# A nanobody against a CENP-V/GFA domain

Our target is a CENP-V/GFA domain-containing protein. The site is mostly strands and loops, with hydrophobic side chains lying among charged ones.

Here is the target: MSTTEKSYICSCHCGAVKAECLLPDAITVQECNCSMCQKLGFQHIIVPTSRFRLIQGADAITTYTFNTGVAKHTFCSRCGVKPFYTPRSNPDGFSVNLRCLETRPPRVTLEPFDGQNWEQHADSLRHLSE

And here is the starting nanobody: QVQLVESGGGVVQPGRSLRLSCAASGSISSINAMGWYRQAPGKQRELVASIHVDLGLENYADSVKGRFTISRDNSKNTMYLQMNSLKPEDTAVYYCYAIVYGTRGGRFEDGKRYWGQGTQVTVSS

Folding the sequences together gives this model.
Amino acid sequence: MSTTEKSYICSCHCGAVKAECLLPDAITVQECNCSMCQKLGFQHIIVPTSRFRLIQGADAITTYTFNTGVAKHTFCSRCGVKPFYTPRSNPDGFSVNLRCLETRPPRVTLEPFDGQNWEQHADSLRHLSE
Amino acid sequence: QVQLVESGGGVVQPGRSLRLSCAASGSISSINAMGWYRQAPGKQRELVASIHVDLGLENYADSVKGRFTISRDNSKNTMYLQMNSLKPEDTAVYYCYAIVYGTRGGRFEDGKRYWGQGTQVTVSS
């Protein structure tokens, strides 16, 4: 879709965990109302695995799962920040927290996503990790 | 360039097990993720399981969670799918895949997805 993609760095607070993702100039960010996302204020940029790489911090990640265990919530084990994770909607990809990008794409559109009724809406997100 | 060769498919009775293998060759040090998709006749291809190389994260479709286990050997050149408690709805062609991150002039670029040829799994009495 976008003709230009640039590299963006996503990091935790202490710097132990860093990842790189490729994003177009215009991104759509999902704001989920589920219990985990409300506690975190997580703003979802969903990317396929081919556009995400871990730069450092594999040994500084704690993984939390609950309910079905499909989502893999990856936190920095030192500072507790969750810069990215594997969401239930896109287990073959990553959700990168907009709040953890060191710089942002110039055009950001925020869209609400009803994660409390996930079963009714999750298919609308599937293409974002393809 | 990565080449993937699946093996281990076959015909089994419900409740039995199979172990699929995927041998990777070529530029295997640049593999970012590996996993399995499956496709039953007349249906869309669906993710079964995946593993991210650097993070060690394993992901499973809801329909196989608790029954299937993905793993890799320490050499990173062979991936396995252990399929326990097989059901008729698991009947499909299973495809190994790998995602290789891309670089151009040292810059991170969109990666490529490589597929194996597929191996048939049939669960019937």

Numbering runs sequentially along each chain. Every structure and change in binding here is computed, not measured. We compare each variant with the parent, the best design so far. Keep in mind that both chains have a residue 52.

## CDR2 and the far end of CDR3

As for H52F, in CDR2, the binder ends up binding better in the prediction. Histidine touched only target F94, while phenylalanine also reaches target T49 and F52. A larger, nonpolar ring probably suits this hydrophobic patch. Nearby, binder L55 trades target F84 and F94 for A58 and I61. This variant becomes the parent.

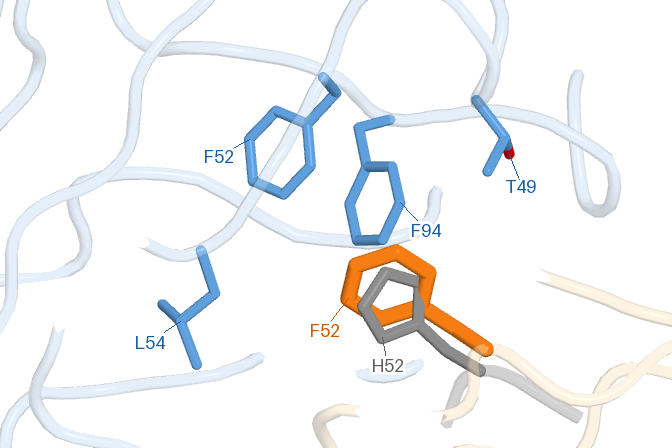
H52F beside target T49, F52, L54 and F94, with the old side chain gray, the new one orange and the target blue. Dashes in these pictures mark polar contacts in a single prediction; only those that persist from model to model count as bonds in the text.

In simulations of the complex, L55R/R113K is predicted to bind far less favorably than the parent. No reliable pose emerges. Binder L55 lay against target L54, A58 and I61, plausibly poor company for a charge, while R113 in CDR3 only grazed the target. This pair alone cannot assign the blame.

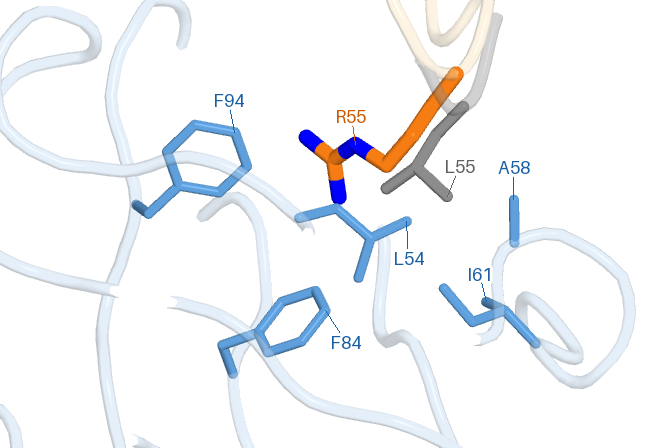
L55R with target L54, A58, I61, F84 and F94.

The R113K variant shows essentially unchanged predicted binding. Arginine brushed target P48, S50, S129 and E130, and lysine makes no lasting contact. That points to L55R as the likely trouble in the pair. We keep the parent.

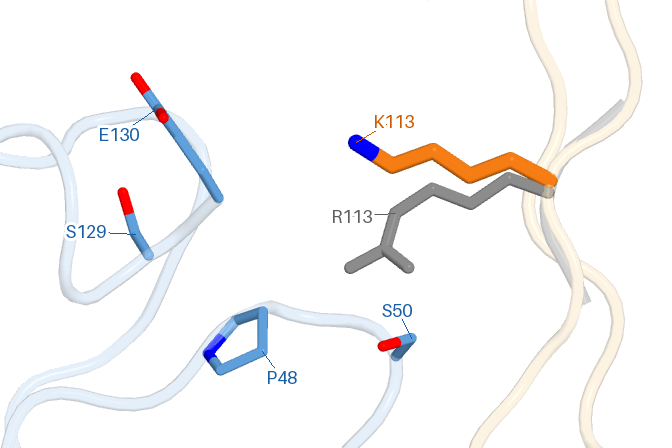
R113K with target P48, S50, S129 and E130.

## The aromatic contacts and their neighbours

F108V, compared with the parent, is predicted to reduce affinity sharply. This CDR3 phenylalanine spans target E20, L22, R51, F52 and R53. With valine we get no convincing pose, perhaps because it is too short to cover that surface.

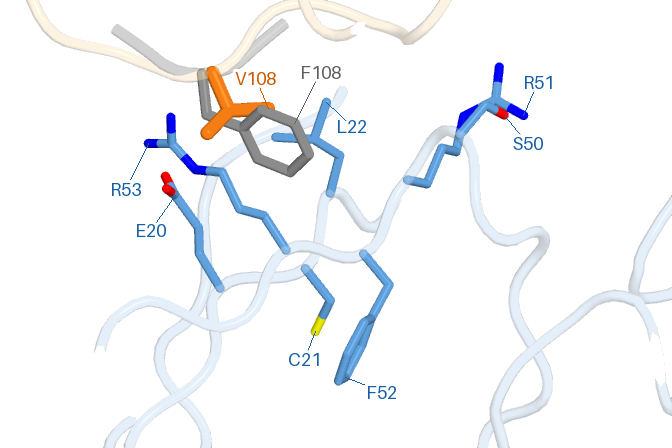
F108V with target E20, L22 and S50 through R53.

If we introduce G111D in CDR3, we see looser predicted binding. Glycine made a backbone-to-backbone hydrogen bond with target S50, and aspartate loses it. The binder shifts, and its framework Y37 and L47 leave the target's P91–D92 loop. Such a close backbone approach may leave little room for a side chain.

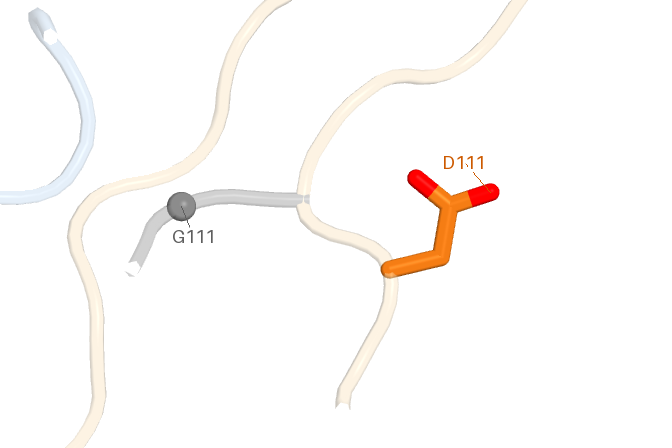
G111D, with the old binder laid onto the new pose and no target residue near enough to draw.

When you put Y101N/G106S into CDR3, predicted affinity falls steeply. Y101 rested against target R53, G106 had no persistent contact, and the variant finds no dependable pose. The cause could be the lost ring, a less flexible loop, or both.

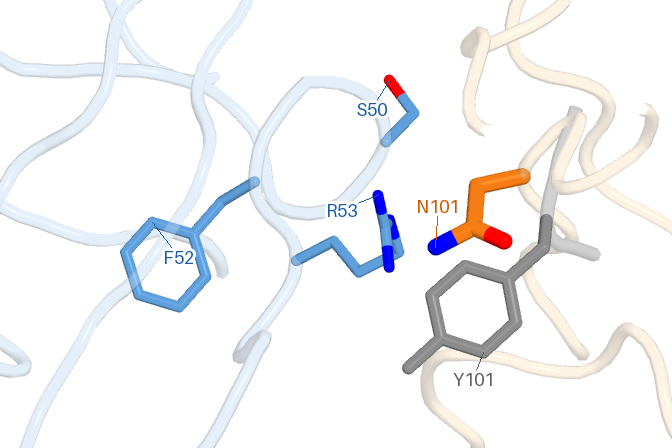
Y101N with target S50, F52 and R53.

As for F52S, the binder ends up binding much worse in the model. Its ring had contacted target T49, F52 and F94, and with serine the pose is uncertain. A small polar group presumably leaves that patch uncovered.

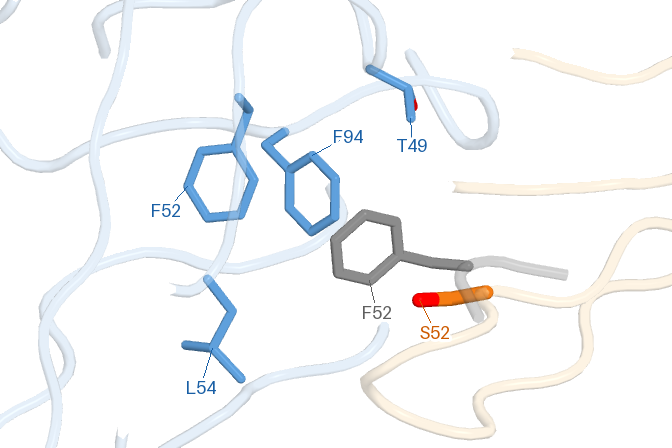
Binder F52S with target T49, F52, L54 and F94.

In simulations, F108W is predicted to bind less favorably than the parent. Tryptophan keeps only target R51 from the old contacts and adds E5. The binder moves, gaining a hydrogen bond from Y101 to target E20 but losing its framework contacts with target P91 and D92. Extra bulk apparently fits poorly.

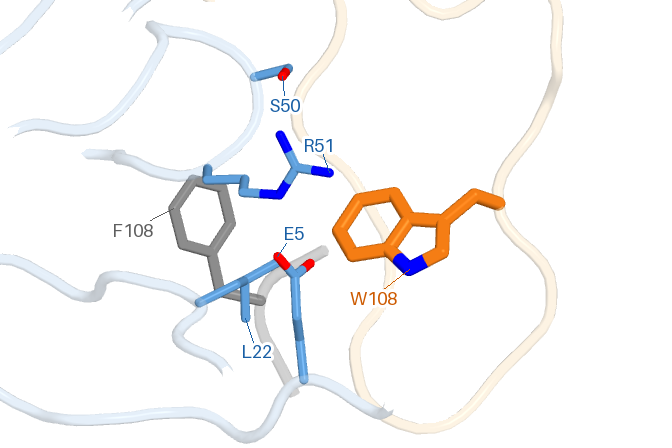
F108W with target E5, L22, S50 and R51, the old binder laid onto the new pose.

The F108Y variant shows poorer predicted binding. We have added just a hydroxyl, yet the residue loses steady contact altogether, and the framework again slips off target P91 and D92. The site may have neither room nor a partner for that hydroxyl.

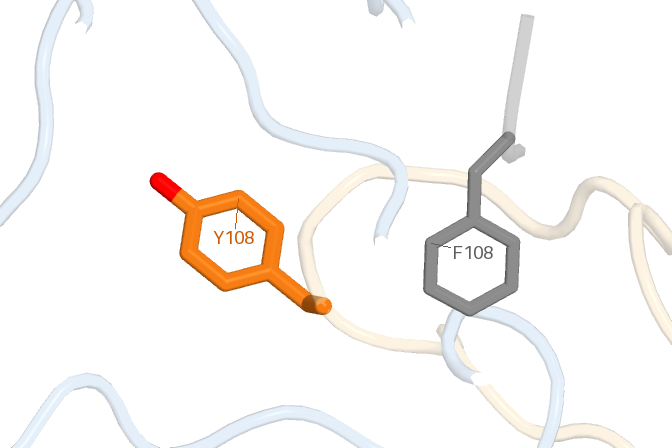
F108Y, with the old binder laid onto the new pose and no target residue in drawing range.

F52W/D110F is predicted to reduce affinity greatly relative to the parent. Tryptophan keeps target F52 and F94, exchanging T49 for L54 and F84. In CDR3, F110 lies against target L22 and R51, but gives up aspartate's hydrogen bond to target S50 and salt bridge to R51. Those polar losses could be costly, though we cannot separate the two mutations.

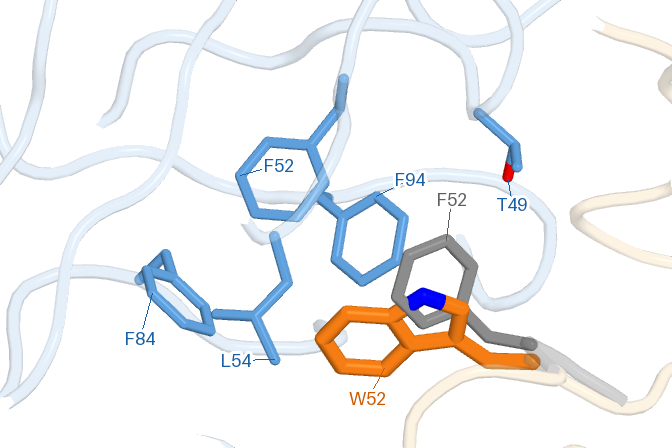
Binder F52W with target T49, F52, L54, F84 and F94.

## Along the target's S50–L54 stretch

If we introduce T103F/R113K, we see tighter predicted binding. In CDR3, threonine had no regular partner, whereas F103 settles against target R53, and aromatic rings often pair well with arginine. K113 only skims target S50. Binder Y101 also takes over from N32 in hydrogen bonding to the target F52 backbone. Since R113K alone made little difference, T103F probably supplies the gain. We carry both forward.

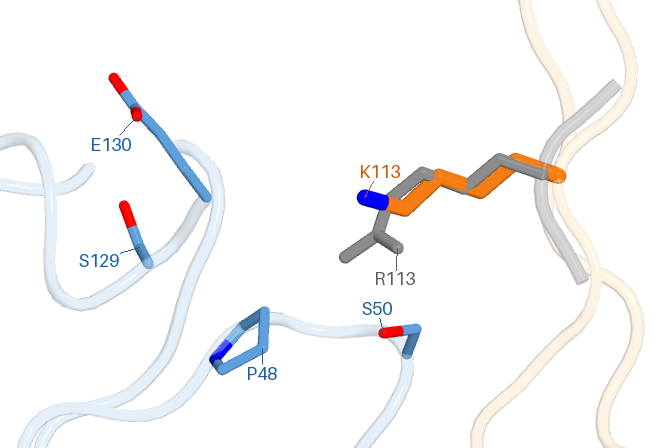
R113K, from the T103F/R113K variant, with target P48, S50, S129 and E130.

When you put D54I into CDR2, predicted affinity holds about level. Either side chain touches target L54, so the extra hydrophobicity seems to add little. Binder N32 regains backbone hydrogen bonds to the target while Y101 loses its own. The parent stays.

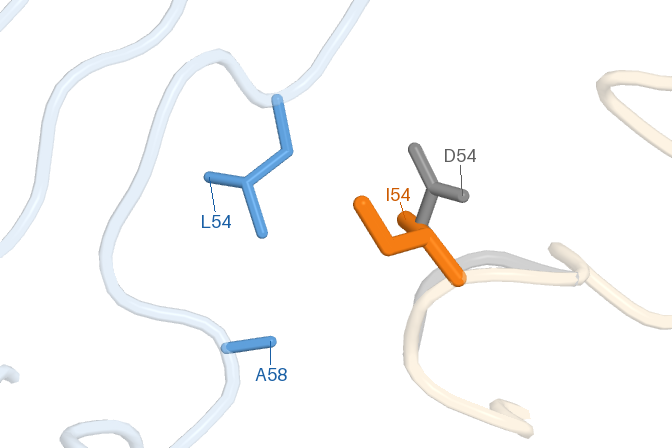
Binder D54I with target L54 and A58.

As for G111Q/K113Y, the modelled binder ends up binding far worse. No trustworthy pose remains. G111 had bonded to the backbone of target S50, which K113 merely brushed. Crowding at 111 would fit the G111D result, but the tyrosine may contribute too.

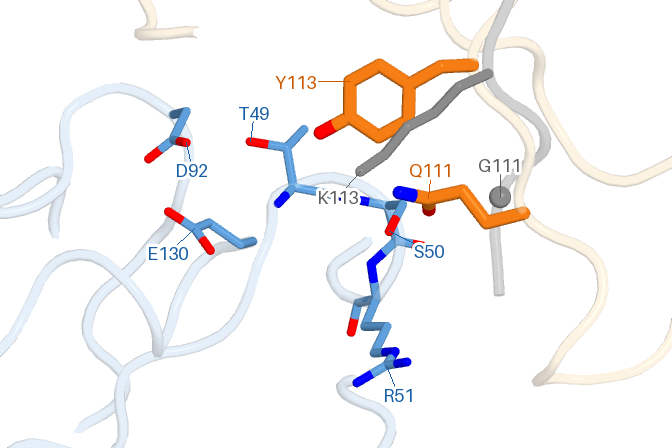
G111Q/K113Y laid onto the earlier design's pose, with target T49, S50, R51, D92 and E130.

In the modelled complex, F108L is predicted to bind less favorably than the parent. Leucine keeps most of the ring's neighbours, swaps target L22 for C21, and adds a backbone hydrogen bond to target E20. These contacts do not explain the drop, although a flat ring may simply fit more closely.

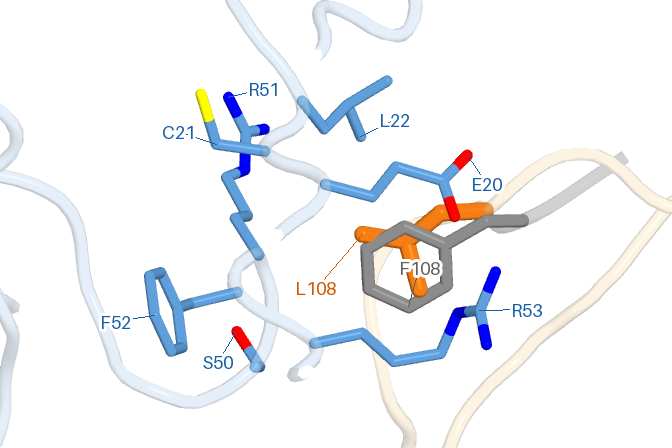
F108L with target E20 through L22 and S50 through R53.

The Y101R/F108L variant shows poorer predicted binding. R101 still touches target R53, bringing two positive side chains together, but loses tyrosine's packing and hydrogen bond with target F52. L108 here misses target R51. F108L was already unfavorable alone, so the arginine's share is unclear.

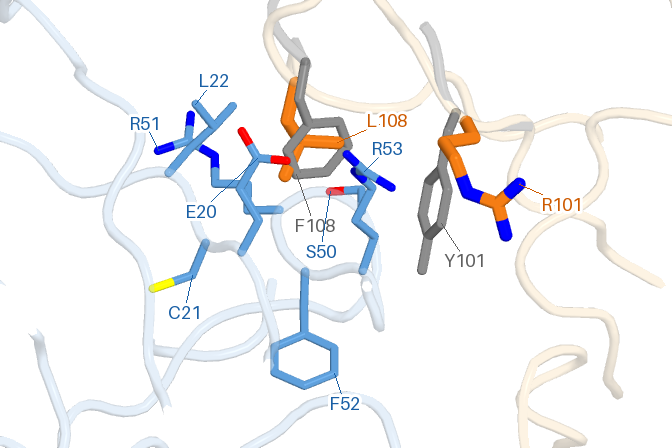
Y101R/F108L with target E20 through L22 and S50 through R53.

## Around the target's T49–R51 loop

I99E, compared with the parent, is predicted to reduce affinity severely. This CDR3 isoleucine sat against target T49 and S50, and glutamate yields no credible pose. We may be burying a charge with nothing to balance it.

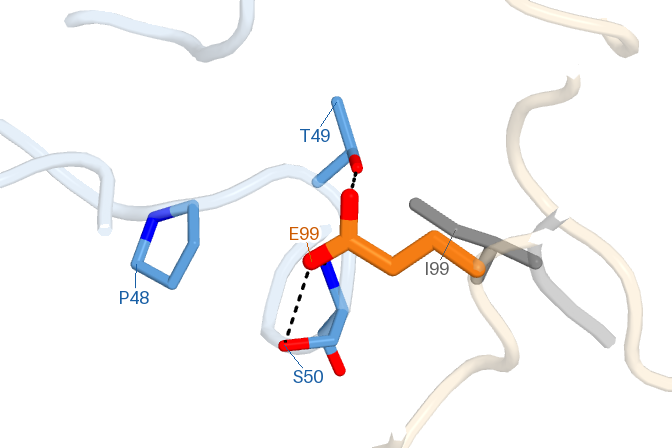
I99E with target P48, T49 and S50.

If we introduce F108E, we see much looser predicted binding. Despite target R51 and R53 flanking the old ring, glutamate finds no stable partner. The binder shifts, and its L47 leaves target P91 and D92. Opposite charge, it seems, cannot replace the ring's packing.

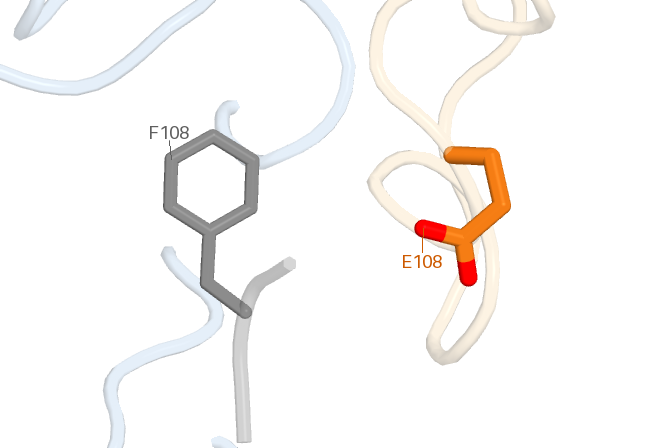
F108E, with the old binder laid onto the new pose and no target residue close enough to show.

When you put N32Q into CDR1, predicted affinity rises. In the parent, asparagine has no consistent contact. Glutamine hydrogen bonds to the backbone of target T49 and F52 and also packs against T49. Asparagine made those bonds in some other designs, so the extra methylene may make them easier to reach. Binder Y101 releases target F52, while N59 gains a hydrogen bond to target T86. We keep this mutation.

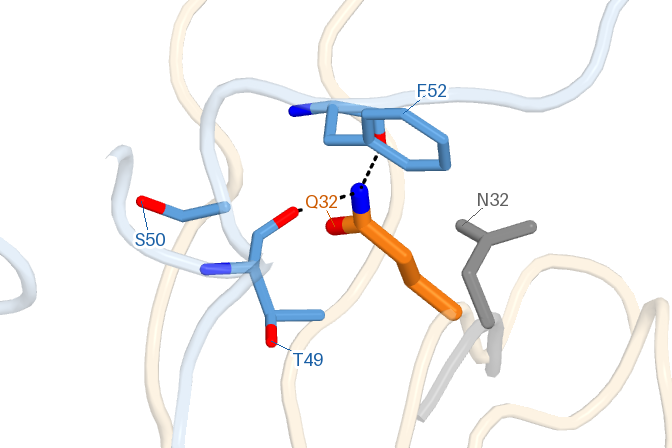
N32Q with target T49, S50 and F52.

## The interface as a whole

The best design is N32Q/H52F/T103F/R113K. It is predicted to bind far better than the start, with moderate confidence in the modelled interface.

Its sequence is: QVQLVESGGGVVQPGRSLRLSCAASGSISSIQAMGWYRQAPGKQRELVASIFVDLGLENYADSVKGRFTISRDNSKNTMYLQMNSLKPEDTAVYYCYAIVYGFRGGRFEDGKKYWGQGTQVTVSS

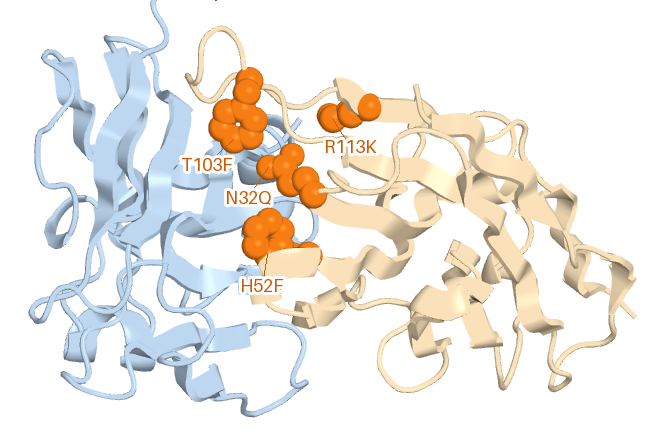
The final complex, with the target pale blue, the binder pale orange and side chains changed from the start as orange spheres.

So what does this target want? The predictions favor phenylalanine at binder 52, against target T49, F52 and F94, and at binder 108, across target E20, L22 and R51 through R53. They favor aromatic rings at 101 and 103 beside target R53, and aliphatic side chains at 55 and 99, though the evidence for 55 and 101 comes from paired mutations.

Around that packing, they favor glutamine at 32 to reach the target backbone, glycine at 111 against target S50 and, more tentatively, aspartate at 110 for target S50 and R51. Binder 54 and 113 tolerate the swaps tried singly.

They argue against charges at the hydrophobic contacts, a small polar residue at 52, and side chains at 111. Above all, they discourage changing binder F108, where smaller, larger and more polar replacements all weaken predicted binding.